The target was a GTPase from Methanomicrobiales.

Target sequence: MGSYMQDSPILLFVYNLDSGVLQSIHDYSTMKTESAGGEISPLSRLTHSPLGMKKEWKRFIKELKIPSRSLDRNEFFHEFGRRPITFPIVLLKKGTELSILITTDEIKACGELHDLIQLVERRIENR

Starting minibinder: SPARERHIAQVQALIAEVENNKLSEAELAEVRSKLRAVLKDAGKTNPLARYLYHIVMTGEDSDLDESNAEELVNALKAVLAALRQ

Every structure and every change in binding described here was predicted by computation, and none was confirmed by measurement.

The first step combined D61G, E66D and A78V. Provided all three were present, the binder's hold on the target was predicted to tighten. The starting design had no reliable binding pose, whereas this variant settled into one. V78, on binder helix 4, packed against target V21, P50 and L51, and G61, in a binder loop, formed a backbone-to-backbone hydrogen bond with target K55. Binder D66 made no lasting contact. Valine may have filled a nonpolar patch better than alanine, and glycine may have let the loop bend toward the target, but their contributions could not be separated. This variant became the template, the best design so far and the base for further substitutions.

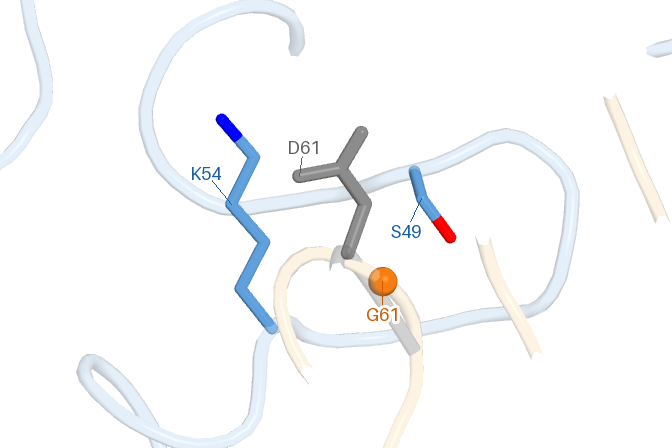
D61G beside target S49 and K54, with the old side chain in gray, the new residue in orange and target residues in blue. Dashes in these pictures mark polar contacts in a single prediction; the text goes by what most predictions agree on, which may be fewer bonds.

The next step made L48H, Y51Q and L52K on binder helix 3. On this prediction, they would make binding far weaker. In the template, L48 had rested on target I25, Y51 on target Y28 and P50, and L52 on target P50 and L51. With polar or charged side chains at all three positions, the binder could no longer be placed reliably. The helix probably needed its hydrophobic face, though no single substitution could be blamed. The template was kept.

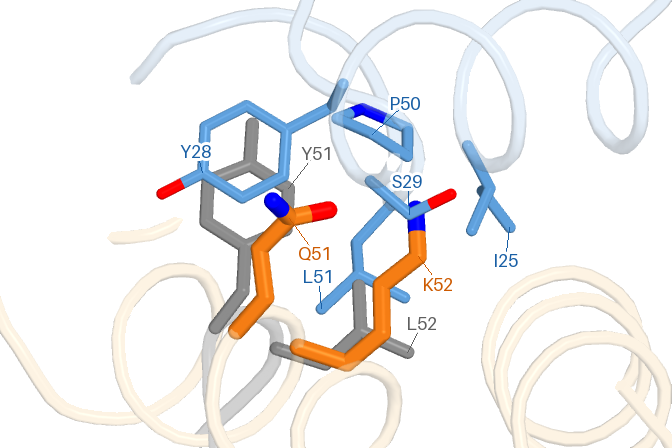
Y51Q and L52K, laid onto the template's pose, with target I25, Y28, S29, P50 and L51.

S62R in the binder loop was expected to lower affinity for the target. The serine had hydrogen-bonded through its backbone to target S49, made another hydrogen bond to the backbone of target L51, and nestled against L51 and G52. Arginine held no steady contact, although binder D63 gained a hydrogen bond to the backbone of target K55. A long, charged side chain seemed poorly suited to this uncharged stretch of the target loop, and the serine stayed.

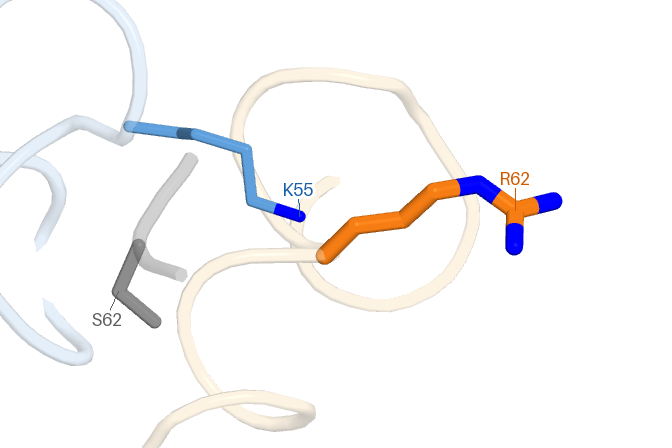
S62R near target K55, with the earlier binder laid onto the new pose.

The bottom line on I55Q, in helix 3, was poorer predicted binding. Isoleucine had lain against target S49, P50 and L51, while glutamine found no stable partner, and binder S62 also lost its packing against target L51 and G52. A new salt bridge from binder E71 to target K58 and closer contact between binder A75 and target L51 did not compensate. The polar amide was probably a poor cover for proline and leucine, and it was not retained.

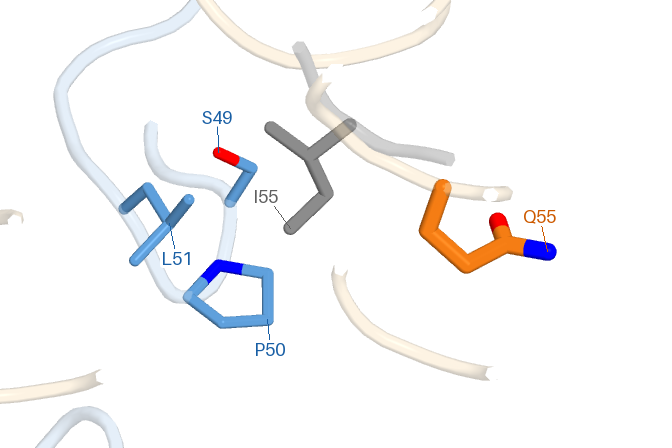
I55Q with target S49, P50 and L51.

With V78Q present on helix 4, the binder's hold was predicted to loosen greatly. Valine had sat among target V21, P50 and L51, linking a target helix to the target loop, and with glutamine no dependable pose remained. Burying an amide among nonpolar side chains costs it hydrogen bonds to water, which may explain the loss. This single substitution showed that position 78 mattered in its own right, and the template kept its valine.

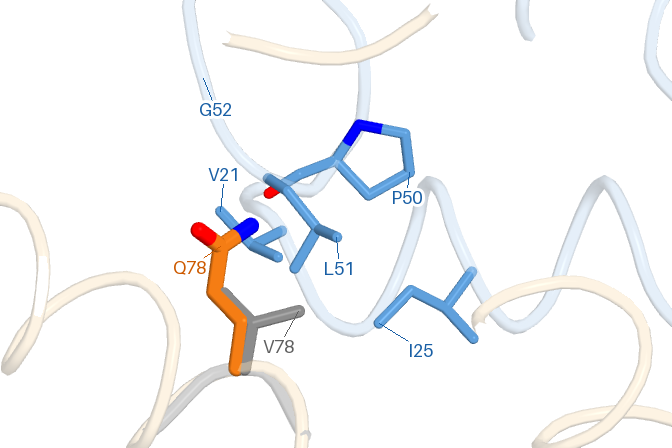
V78Q, laid onto the template's pose, with target V21, I25, P50, L51 and G52.

According to the next prediction, Y51F would make binding weaker. The substitution removed only a hydroxyl group from helix 3. The ring still met target Y28 but no longer packed against P50, and at target K58 a salt bridge from binder E71 appeared as packing by binder D63 was lost. The hydroxyl may have helped to seat the ring between the target's helix and loop. Tyrosine was retained.

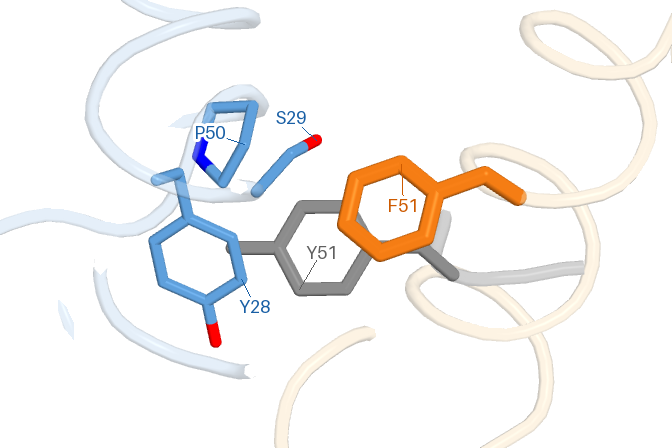
Y51F with target Y28, S29 and P50.

L48N, G59Y and A75Y together were expected to lower affinity sharply. Binder L48 had covered target I25, while G59 in the loop and A75 on helix 4 had only grazed target K55 and L51, respectively. The variant had no trustworthy pose. Asparagine may have given up a useful hydrophobic contact, or either tyrosine may have crowded a site that had held a very small residue. The step could not distinguish these causes, and all three substitutions were dropped.

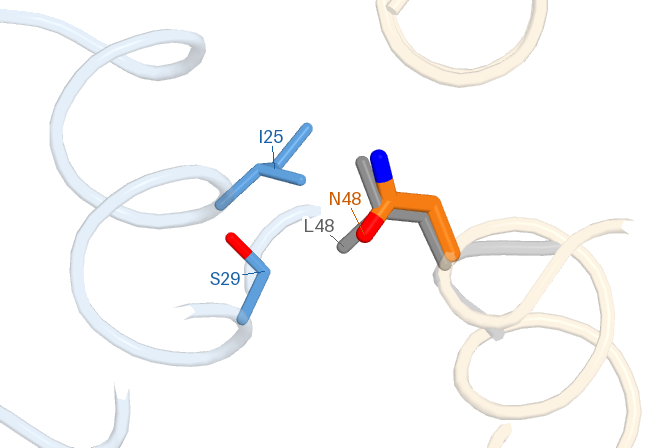
L48N, laid onto the template's pose, with target I25 and S29.

For A75D alone, the computed verdict was poorer binding. Aspartate made fuller contact with target L51 than alanine had, but that put a negative charge against a hydrophobic side chain, probably at a cost. Binder S62 also lost its packing with target G52, as did binder D63 with target K58. Closer contact need not help when the chemistry is mismatched. Alanine stayed in the template.

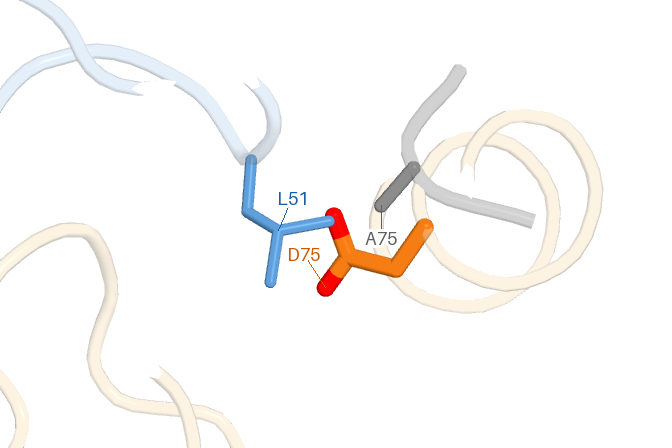
A75D beside target L51.

With I55M in place, the modelled hold on the target loosened. Methionine preserved the contacts with target S49 and P50 but lost the one with L51. Binder D63 traded its packing against target K58 for a salt bridge with target K55, and binder E71 paired with K58, yet these gains were not enough. Since both glutamine and methionine fell short, position 55 seemed to favor the branched shape of isoleucine as well as its hydrophobicity. The template was unchanged.

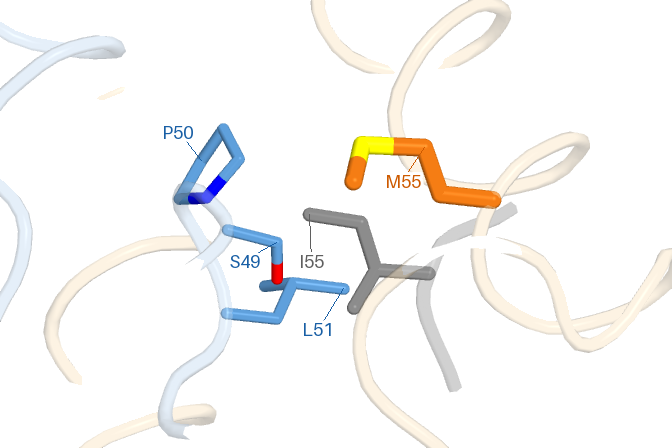
I55M with target S49, P50 and L51.

As predicted in the following step, G61M would make binding about the same. The loop's backbone hydrogen bond from position 61 to target K55 gave way to glancing contacts with target S49, M53, K54 and K55. Binder S62 and D63 lost packing, while binder E71 gained the salt bridge with target K58. These changes may have offset one another, and glycine did not appear to be essential. With no clear gain, the methionine was not carried forward.

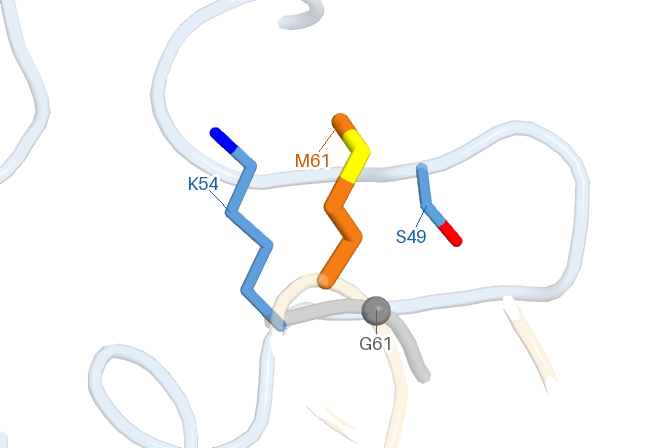
G61M near target S49 and K54.

E60I in the binder loop was expected to reduce affinity. Both glutamate and isoleucine merely brushed target K54, and the only other change was a gained salt bridge between binder E71 and target K58. The contacts therefore did not explain the result. One possibility was that a negative charge was useful near the target's lysines even without close contact. The glutamate was kept.

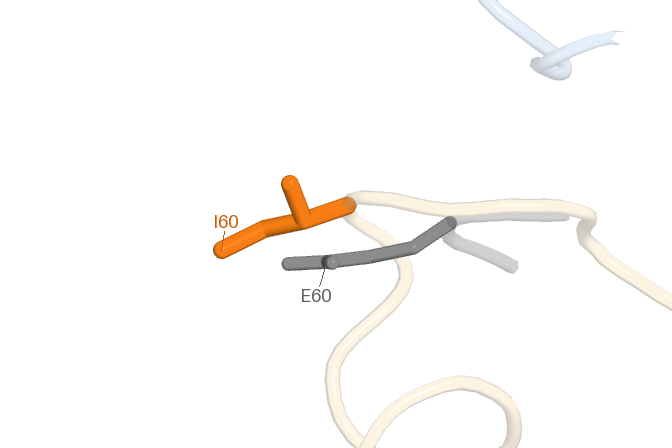
E60I in the binder loop, with no target residue close enough to be drawn.

The upshot of A81V, on helix 4, was improved predicted binding. Alanine had packed only against target L22, whereas valine reached both V21 and L22. Its extra methyl groups plausibly extended the hydrophobic surface one helical turn beyond binder V78. Binder E71 also paired with target K58 as D63 lost its packing there, but that exchange had appeared in variants that did not improve, so the valine's own contacts were the likelier cause. This variant became the template.

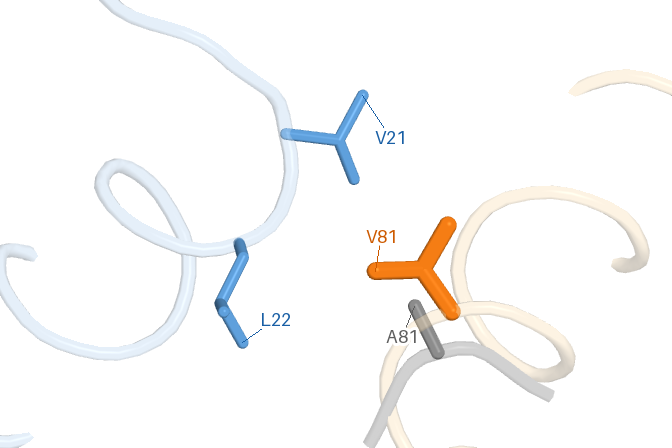
A81V with target V21 and L22.

Once Q85R was present at the binder's C-terminus, its hold was predicted to slacken. Glutamine had leaned on target L22, while arginine only skimmed target S29. Binder L48 gained contact with target Y28, but binder Y51 lost target S29 and binder V81 lost target V21. The arginine apparently left L22 and shifted the packing nearby, so the template kept its glutamine.

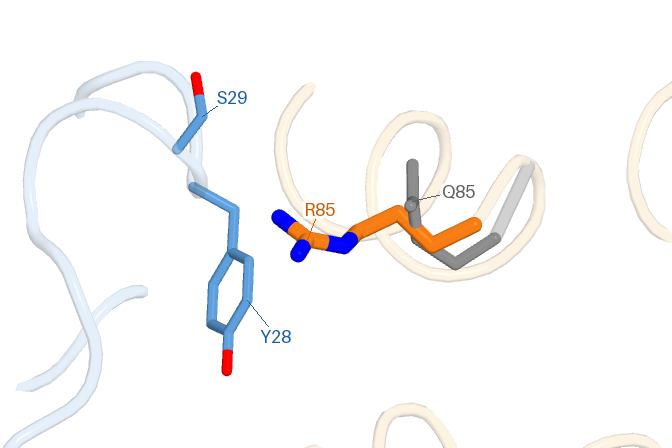
Q85R near target Y28 and S29, with the earlier binder laid onto the new pose.

By the next computation, L52Q would make binding far weaker. This helix 3 leucine had packed against target P50 and L51, and replacing it with a polar side chain of similar size left no credible pose. The earlier L52K had come with other substitutions, but here position 52 was changed alone. Both results fitted a need for a hydrophobic side chain against the target loop, and leucine remained.

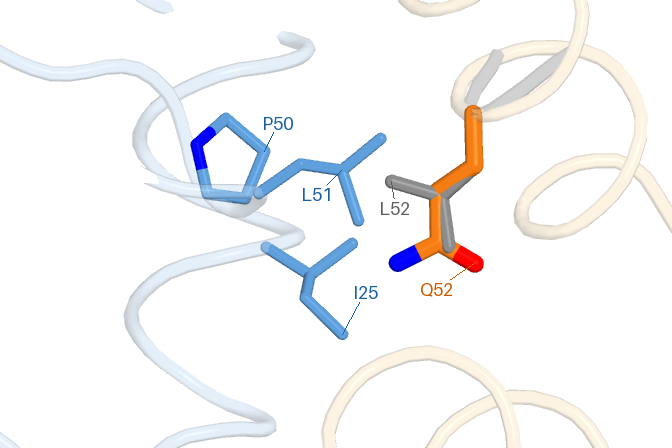
L52Q, laid onto the template's pose, with target I25, P50 and L51.

S62F in the binder was expected to raise affinity for the target greatly. In the current template, the serine made only faint contact with target S49 and the stretch from G52 to K55. Phenylalanine packed against target S49, L51 and G52, and binder D66 gained a salt bridge with target K58. Because glycine has no side chain, G52 may have offered an open stretch of backbone on which a flat, uncharged ring could lie, a fit that arginine had not found. This variant became the template.

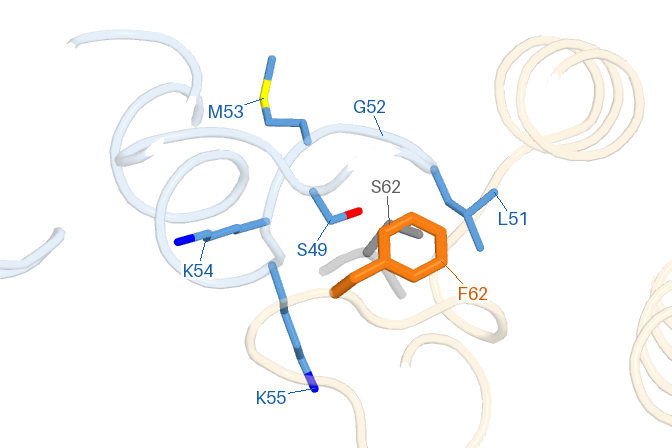
S62F with target S49, L51, G52, M53, K54 and K55.

The bottom line on F62L, V78A and Q85H was much poorer predicted binding. Leucine at position 62 kept target L51 and G52 but lost S49. Alanine at position 78 kept target V21 but lost I25 and L51, while histidine at position 85 still met target L22. Helix 3 also suffered, as binder L48, Y51 and I55 lost contact with target H26, P50 and L51, respectively. Shrinking two hydrophobic side chains probably left the interface underfilled, although the share of each substitution was unknown. None was kept.

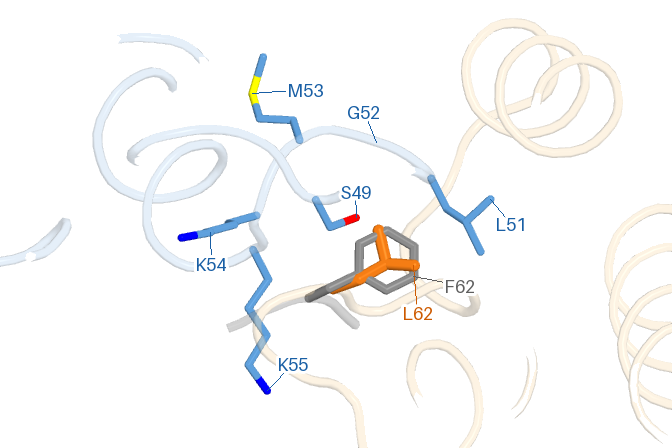
F62L with target S49, L51, G52, M53, K54 and K55.

Provided V56L, A75R and A82G were all present, the binder's hold was computed to loosen severely. In the template, V56 on helix 3 had lightly touched target L51, A75 had packed against it, and A82 on helix 4 had just reached target I25. The variant could not be positioned with confidence. Arginine beside L51 may have repeated the mismatch suspected for aspartate, but glycine can also destabilize a helix, and leucine added bulk. The cause stayed unresolved, and the template stood.

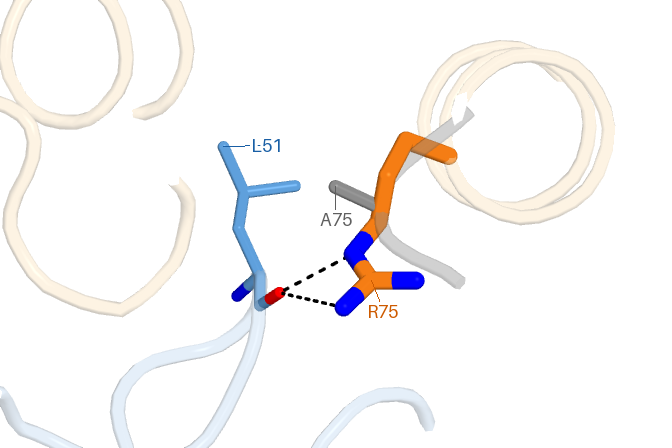
A75R beside target L51.

On the prediction for F62Y, binding would be essentially no different. Tyrosine lay against target S49, L51 and G52 just as phenylalanine had, although binder Y51 lost its contact with target P50. The shared aromatic ring seemed to be what mattered at this loop position, with the hydroxyl tolerated but of no clear benefit. Phenylalanine was retained.

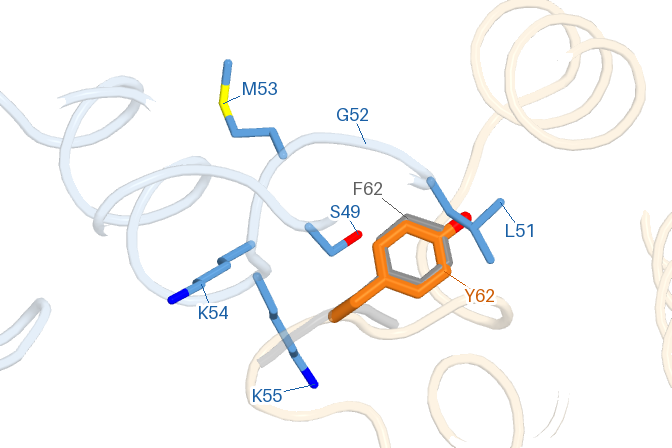
F62Y with target S49, L51, G52, M53, K54 and K55.

The best design overall carried D61G, S62F, E66D, A78V and A81V. It had a confidently modelled interface and was predicted to bind far better than the starting design.

Final minibinder: SPARERHIAQVQALIAEVENNKLSEAELAEVRSKLRAVLKDAGKTNPLARYLYHIVMTGEGFDLDDSNAEELVNALKVVLVALRQ

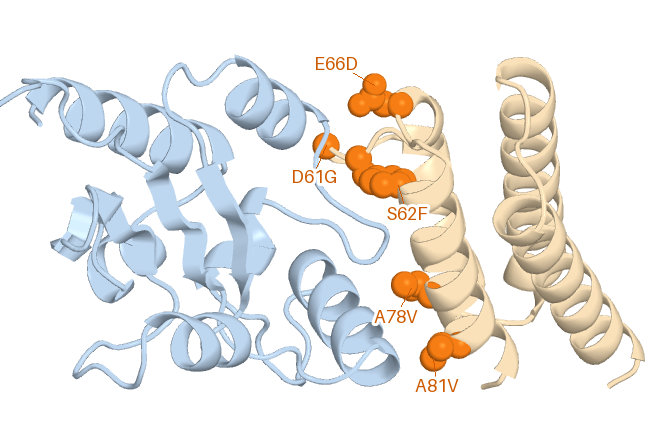
The whole final complex, with the target in pale blue, the binder in pale orange and the side chains that differ from the start as orange spheres.

The predictions favored a binder that surrounded target P50 and L51 with hydrophobic side chains and continued that surface over target V21, L22 and I25. On binder helix 3, this meant leucine at 52, branched isoleucine at 55 and tyrosine at 51, which in the final model hydrogen-bonded to the backbone of target Y28. Binder L48 covered target I25 and H26, though it was never changed alone. On helix 4, the preferred residues were valines at 78 and 81 and a small alanine at 75, followed by the terminal glutamine at 85 against target L22.

In the binder loop, the predictions favored an aromatic ring at 62, either phenylalanine or tyrosine, while position 61 accepted glycine or methionine. Acidic binder residues bordered the hydrophobic patch, with E60 paired to target K32, D63 to target K55, and D66 and E71 to target K58, although added salt bridges did not make up for lost packing at the center. The changes to avoid, on these predictions, were polar side chains at 52, 55 or 78, a charge at 75, arginine at 62 or 85, isoleucine in place of E60, and even the conservative-looking Y51F and I55M.